# Designing a nanobody against a DUF2249 protein

The target, a DUF2249 domain-containing protein from Pseudomonadota: MSNAASVIDVRTIAPFERHARIFGQLDALAAGQSLQIVNDHDPVPLHMQLEGRAPGQFQWTYLRSGPDLWQIEITKKATAQAEDSCCSGGACCG

The starting nanobody binder: QVQLVESGGGLVQVGGSLRLSCVVSGSLFSISIVGWYRQAPGKRREMVADILPNGATKYAGSVKGRFTISRDNAKKTSYLQMNNVKPEDTGVYYCRLQYLTIYWGQGTQVTVSS

Modelled complex:
């Protein structure tokens, strides 16, 4: 499957819905999948929120850097897949 | 909704000091960039200072070392401390809140008299 990105044009979304729409899609990404954000300004605070919420799990790439149009690709990383230890709940260890 | 209310503007003597305040309603303050911009008559609105959610600051070169931006997340308030003011600091000062949407206040007039 190609890693074709979904696109959210933030400019078309009501301000109160923007955060939930973006994070809803980010939470649904599988490893290697991407979301593109189109906005009328650099969404630096979104980047900071993403790194605070899910450190190291996403790649942030500017596809277009203003001044009038900003486009960012956010890719879910294929990070370490092994469950770290078998110490949570009995199901994984028995 | 988000509302931004600036205060603290007025007349100040050259070399004097003034503190501007911006009170922001709503829940976005702590996760947003807060900024101060200014506009003199017949000129474009220009950035003066920004403060990021983590407290990092940026300043226009013309005010660096003289102005200090700060934020108080508990009070949802940003301050711009203006020291050693100059005639070229005269203008309307606007508070700006930036997250996924940019919001502006109505502005407060600062006039530097010689």
């Amino acid at each position: 499957m190609s890693n074709a990105a979904s696109v959210i044009d933030v400019r078309t979304i009501a301000p109160f819905e923007r955060h939930a729409r973006i994070f809803g899609q980010l939470d649904a990404l599988a490893a290697g999948q991407s979301l593109q954000i189109v906005n009328d300004h650099d969404p630096v605070p979104l980047h900071m929120q993403l790194e605070g919420r899910a450190p190291g799990q996403f790649q942030w790439t500017y596809l277009r850097s203003g001044p009038d149009l900003w486009q960012i690709e956010i890719t879910k990383k294929a990070t370490a897949q092994a469950e770290d230890s078998c110490c949570s709940g009995g199901a994984c260890c028995g | 909704q988000v509302q931004l209310v600036e205060s603290g503007g007025g007349l100040v003597q050259v070399g004097g000091s003034l503190r501007l305040s911006c009170v922001v309603s709503g829940s976005l303050f702590s996760i947003s960039i807060v900024g101060w911009y200014r506009q003199a008559p017949g000129k474009r609105r220009e950035m003066v200072a920004d403060i990021l959610p983590n407290g990092a600051t940026k300043y226009a070169g013309s005010v660096k070392g003289r102005f200090t931006i700060s934020r108080d997340n508990a009070k949802k308030t940003s301050y711009l401390q203006m020291n050693n003011v100059k005639p070229e600091d005269t203008g309307v000062y606007y508070c700006r809140l930036q997250y996924l949407t940019i919001y502006w206040g109505q502005g407060t007039q600062v006039t530097v008299s010689s």

The site is largely helical. The binder's CDR3 loop lies against target Pro15, Arg18, His19, Ile22, Pro45 and Leu46, and the loop residues His41 and Asp42. CDR1 meets target Val44, Pro45 and Gln49, while CDR2 rests on target Met48.

The structures are computed, so read every effect on binding as a prediction, not a measurement. Residues are numbered sequentially along each chain, not by an antibody scheme. Each variant edits the working design, the best binder so far.

## 1. Positions 100 and 103

Changing leucine 100 to phenylalanine and tyrosine 103 to serine is predicted to diminish binding sharply. Binder Leu100 nestles among target Arg18, His19, Ile22 and Leu46, while Tyr103 only grazes target Pro15. The variant cannot be placed reliably. A rigid ring may crowd the leucine's niche, though either edit could be responsible.

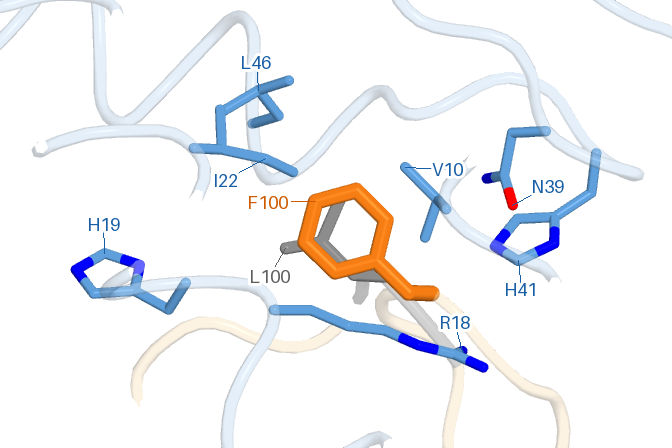
Leucine 100 to phenylalanine near target Arg18, His19, Ile22 and Leu46, with the old side chain gray, the new one orange and target residues blue. Here and below, any dashes link polar atoms that lie close in one sampled model; the discussion ignores those that don't recur across predictions.

## 2. Positions 98 and 100

With glutamine 98 to alanine and leucine 100 to proline, the nanobody is far less likely to bind, by the model. Binder Gln98 lies against target His41 and hydrogen-bonds to the Asp42 backbone, while the binder's Leu100 backbone bonds to target Arg18. No dependable pose emerges. Alanine lacks a polar side chain and proline constrains the backbone, so both are suspects.

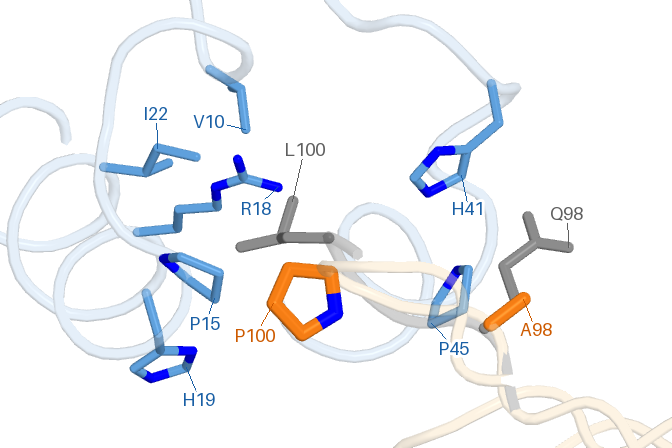
Glutamine 98 to alanine and leucine 100 to proline, laid onto the earlier pose near target Arg18, His19 and His41.

## 3. Position 98

Glutamine 98 to histidine greatly reduces predicted binding. The variant's placement is uncertain, but a bulky ring may fit poorly where glutamine meets target His41 and Asp42.

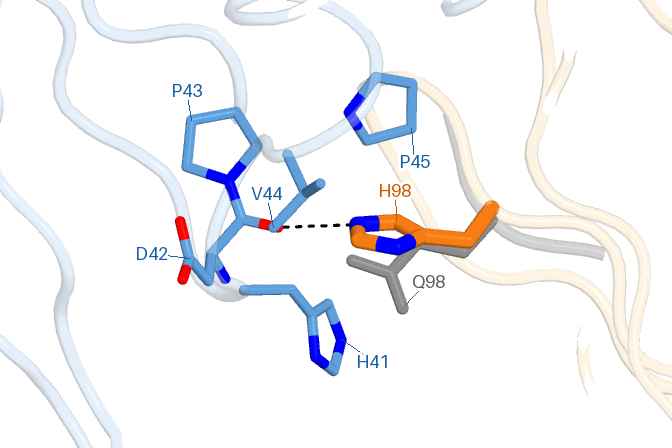
Glutamine 98 to histidine beside target His41 and Asp42.

## 4. Positions 100 and 101

Leucine 100 to glutamate with threonine 101 to serine is predicted to diminish binding severely. Binder Thr101 touches target Pro15 and hydrogen-bonds to Arg18; the variant finds no convincing pose. Burying a charge near target Ile22 and Leu46 could be costly, though serine may contribute too.

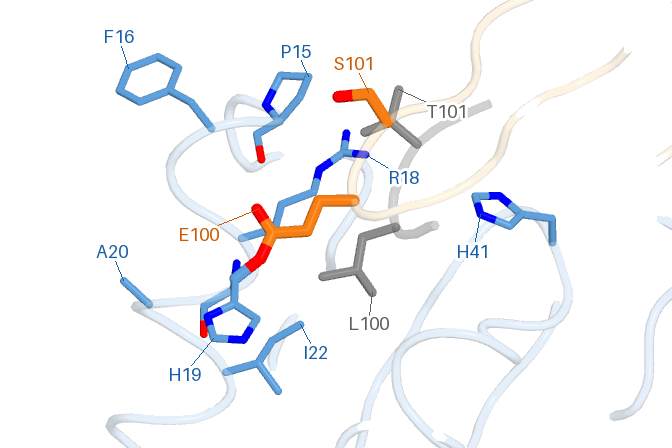
Leucine 100 to glutamate and threonine 101 to serine near target Pro15, Arg18 and Ile22.

## 5. Position 32

After serine 32 to leucine, predicted binding is much reduced. This CDR1 serine only brushes target Pro45, and the variant has no reliable placement. That faint contact explains little; leucine may simply lack room.

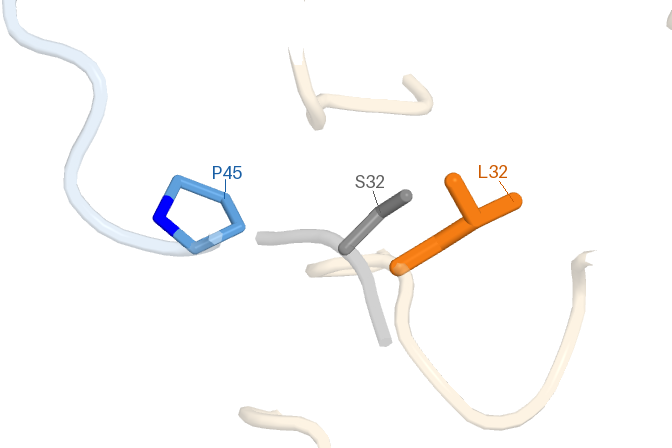
Serine 32 to leucine near target Pro45.

## 6. Position 54

Asparagine 54 to alanine is predicted to diminish binding. The CDR2 asparagine rests on target Met48, which alanine scarcely reaches. A new contact between binder Tyr99 and target Gln49 apparently fails to compensate.

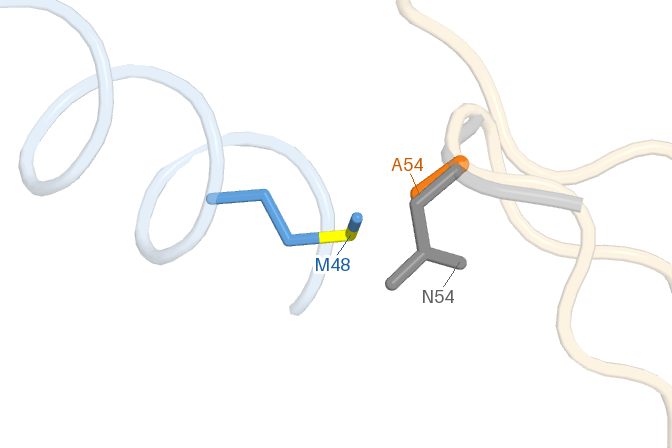
Asparagine 54 to alanine beside target Met48.

## 7. Position 102

Isoleucine 102 to phenylalanine is predicted to boost binding. Both residues sit against target His41, but a flat aromatic ring may match the histidine better. The gain comes despite lost hydrogen bonds, from the binder's Tyr99 backbone to target His41 and from binder Thr101 to target Arg18. Phe102 enters the working design.

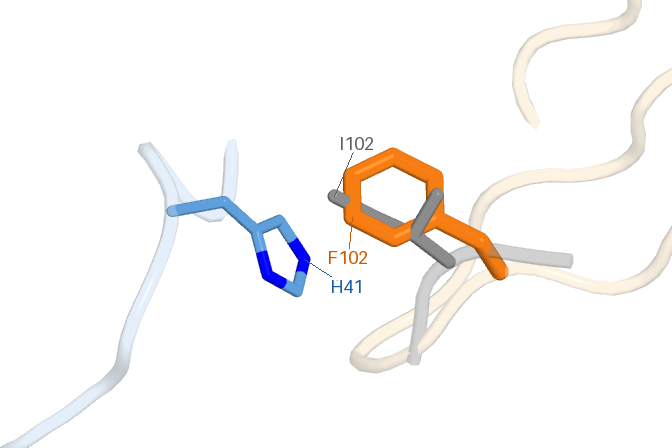
Isoleucine 102 to phenylalanine beside target His41.

## 8. Positions 52 and 99

Leucine 52 to asparagine with tyrosine 99 to lysine makes the nanobody much less likely to bind, by the model. Binder Leu52 covers target Met48, while Tyr99 lies against target His19 and Pro45 and hydrogen-bonds to the histidine. The variant's pose is unresolved. Each edit gives up nonpolar surface that probably matters.

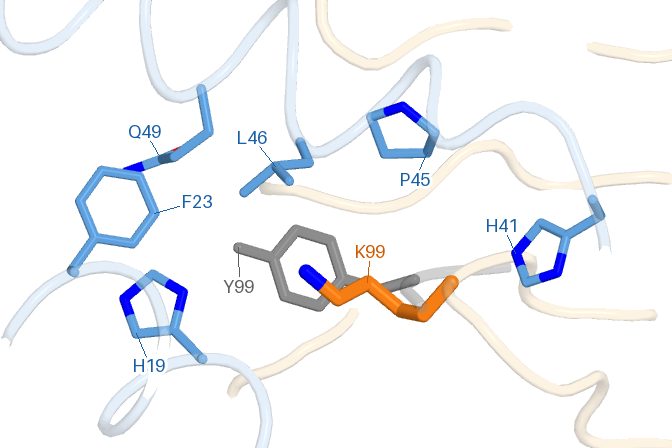
Tyrosine 99 to lysine, laid onto the earlier pose near target His19, Pro45 and Leu46.

## 9. Positions 102 and 103

Predicted binding drops steeply with phenylalanine 102 to asparagine and tyrosine 103 to valine. Binder Asn102 hardly reaches target His41, and Val103 loses tyrosine's light touch on target Pro15. Both smaller side chains cover less of the target, and their effects cannot be separated.

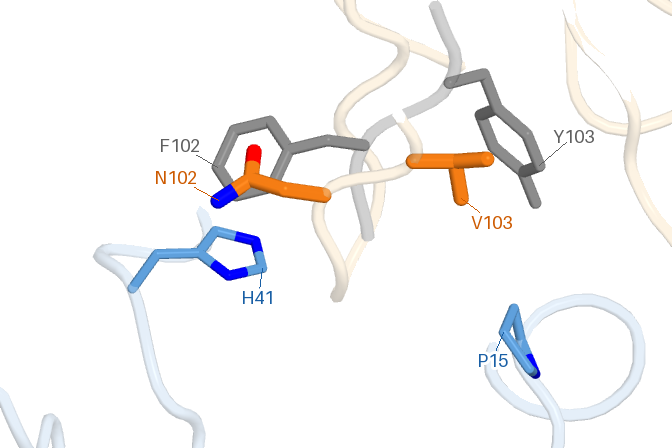
Phenylalanine 102 to asparagine and tyrosine 103 to valine near target His41 and Pro15.

## 10. Positions 54 and 99

Asparagine 54 to glycine plus tyrosine 99 to arginine is predicted to diminish binding greatly. No trustworthy pose results. Glycine has no side chain to lay on target Met48, and arginine may substitute poorly for the ring against target His19 and Pro45.

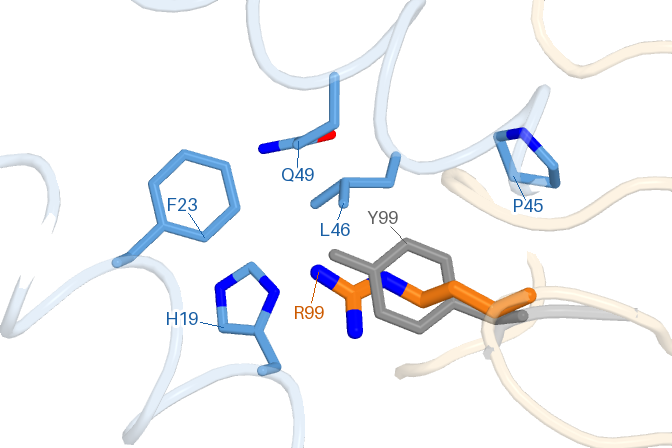
Tyrosine 99 to arginine, laid onto the earlier pose near target His19, Pro45 and Gln49.

## 11. Position 102

With phenylalanine 102 to leucine, predicted binding is strongly reduced. Leucine only skims target His41, although the hydrogen bonds lost in variant 7 return. Close packing on the histidine seems to matter more than those bonds, and hydrophobicity alone does not secure it.

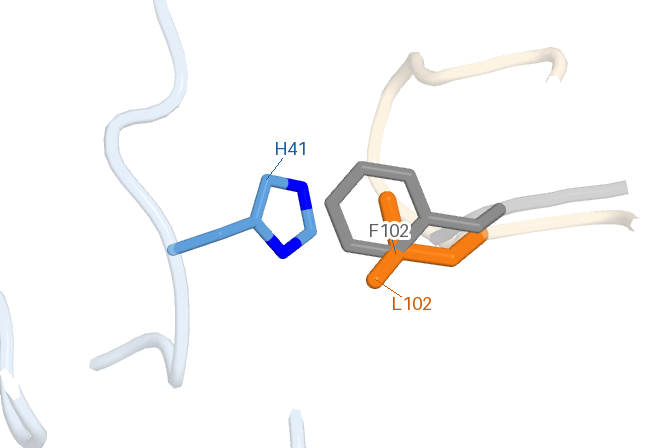
Phenylalanine 102 to leucine beside target His41.

## 12. Position 53

Proline 53 to glycine leaves the nanobody far less likely to bind, by the model. Proline presses on target Met48, whereas glycine makes only glancing contact. Losing the rigid ring may also loosen CDR2.

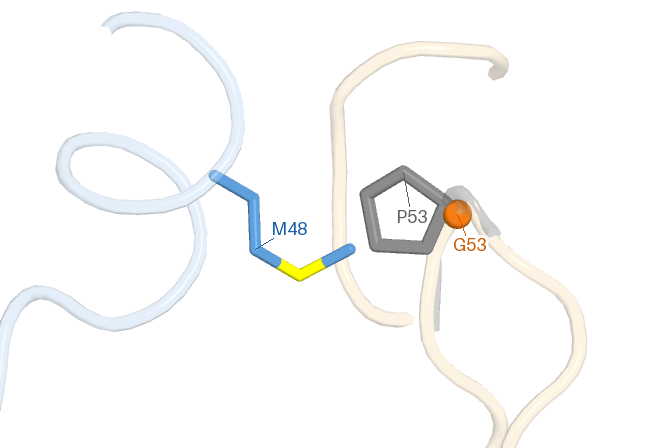
Proline 53 to glycine beside target Met48.

## 13. Positions 28 and 101

Leucine 28 to isoleucine with threonine 101 to histidine improves predicted binding. Binder position 28, in CDR1, has no lasting target contact before or after, and His101 rests on target Pro15 as threonine does. The contacts do not explain the gain, and neither edit can take sole credit. Both join the working design.

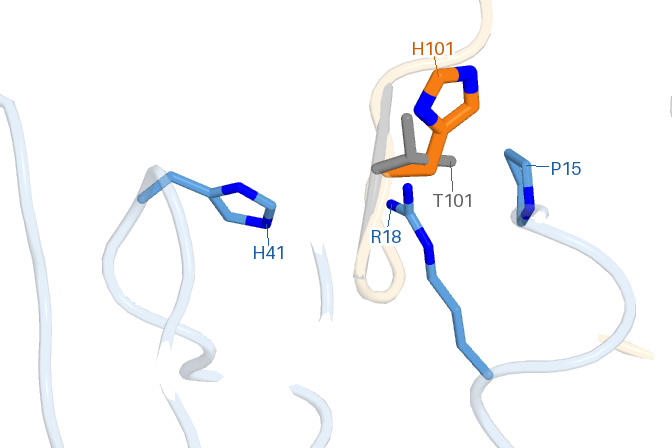
Threonine 101 to histidine near target Pro15, Arg18 and His41.

## 14. Position 103

Tyrosine 103 to phenylalanine is predicted to diminish binding. In the current working design, the tyrosine lies firmly against target Pro15; phenylalanine instead grazes target Phe16. The hydroxyl may help position the ring.

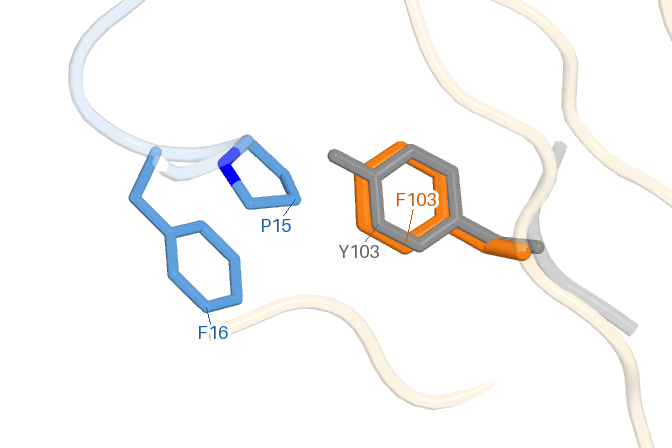
Tyrosine 103 to phenylalanine near target Pro15 and Phe16.

## 15. Position 52

After leucine 52 to tyrosine, predicted binding is essentially unchanged. The larger ring keeps contact with target Met48 and also reaches Val44, with no evident benefit. The working design retains leucine.

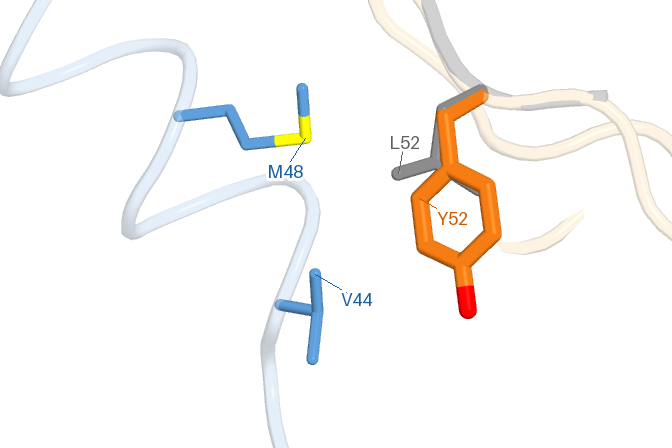
Leucine 52 to tyrosine beside target Val44 and Met48.

## 16. Positions 54 and 100

Asparagine 54 to aspartate with leucine 100 to methionine reduces predicted binding. Binder Asp54 still rests on target Met48. Binder Met100 keeps leucine's contacts with target Arg18, Ile22 and Leu46 and extends to Val10 and Pro43. The contacts leave the loss unexplained; charge beside the nonpolar Met48, or the new methionine's flexibility, may be the cost.

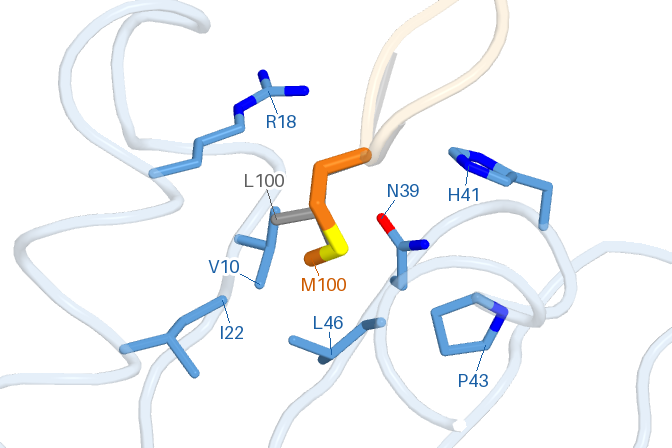
Leucine 100 to methionine among target Val10, Arg18, Ile22, Pro43 and Leu46.

## 17. Positions 99 and 100

Tyrosine 99 to valine with leucine 100 to serine is predicted to diminish binding drastically. The variant has no credible placement. Shrinking both side chains probably leaves gaps at target His19, Pro45, Ile22 and Leu46.

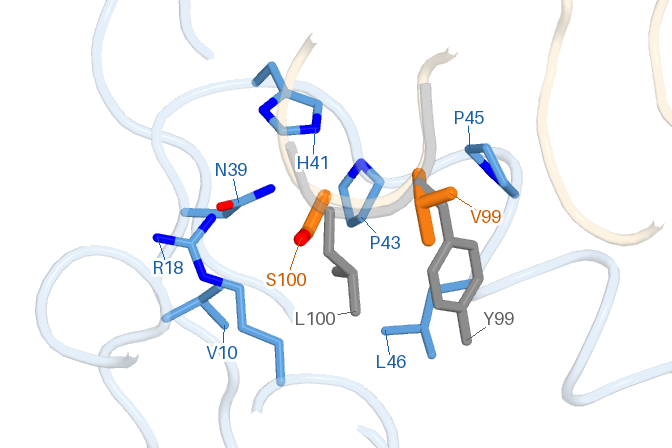
Tyrosine 99 to valine and leucine 100 to serine, laid onto the earlier pose near target Arg18, Pro45 and Leu46.

## 18. Position 98

Glutamine 98 to aspartate makes the nanobody more likely to bind, by the model. Glutamine touches target His41 and Pro45 and bonds to the Asp42 backbone. Aspartate gives up the Pro45 and Asp42 contacts but stays against His41 and hydrogen-bonds to it. A short carboxylate may suit this partner better than glutamine or the histidine tried earlier. Asp98 joins the working design.

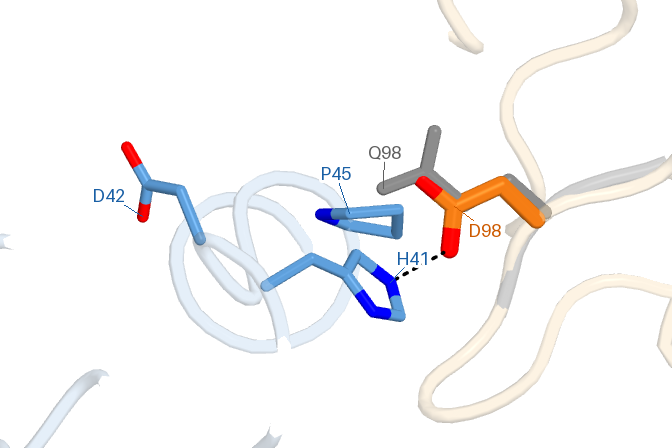
Glutamine 98 to aspartate near target His41, Asp42 and Pro45.

## 19. Position 52

Leucine 52 to tyrosine, now alongside Asp98, leaves predicted binding about the same. Tyrosine again spans target Val44 and Met48, while binder Asp98 shifts its packing from target His41 to Pro45. Leucine stays.

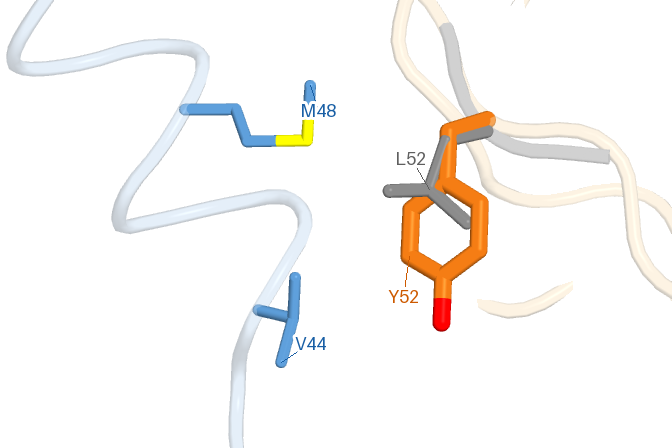
Leucine 52 to tyrosine near target Val44 and Met48.

## What this target wants

The best design is variant 18, carrying Ile28, Asp98, His101 and Phe102: QVQLVESGGGLVQVGGSLRLSCVVSGSIFSISIVGWYRQAPGKRREMVADILPNGATKYAGSVKGRFTISRDNAKKTSYLQMNNVKPEDTGVYYCRLDYLHFYWGQGTQVTVSS

Its modelled interface is confident, and its predicted binding is greatly improved over the start.

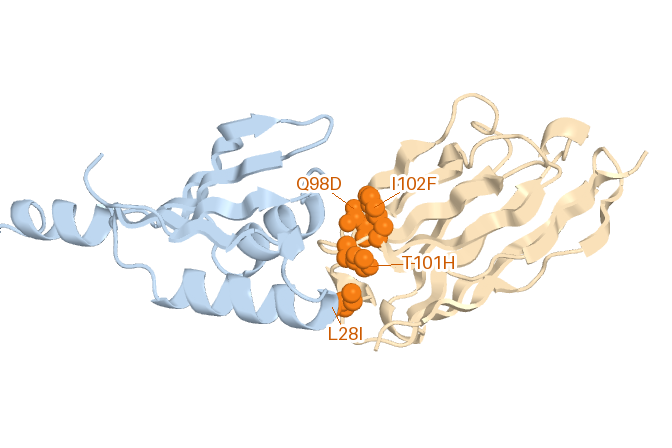
The whole final complex, with the target pale blue, the binder pale orange and side chains that differ from the start as orange spheres.

The predictions favor an interface carried by CDR3. Around target His41, they prefer a short hydrogen-bond acceptor at binder position 98 and an aromatic ring at 102: aspartate and phenylalanine. They support keeping binder Tyr99 against target His19 and Pro45, and Leu100 against target Val10, Arg18, Ile22 and Leu46. Every variant replacing either fares worse, though always with a second edit. Binder His101 and Tyr103 cover target Pro15, with the histidine tested only alongside Ile28.

In CDR2, the predictions favor covering target Met48 with leucine or tyrosine at 52, proline at 53 and asparagine at 54. In CDR1, Ile31 and Ile33, never varied, meet target Gln49, Val44 and Pro45.

The models argue against leucine at binder position 32 or 102, histidine at 98, phenylalanine at 103 and trimming 53 or 54, and more tentatively against charge at 99 or 100. Extra contacts alone do not ensure better predicted binding.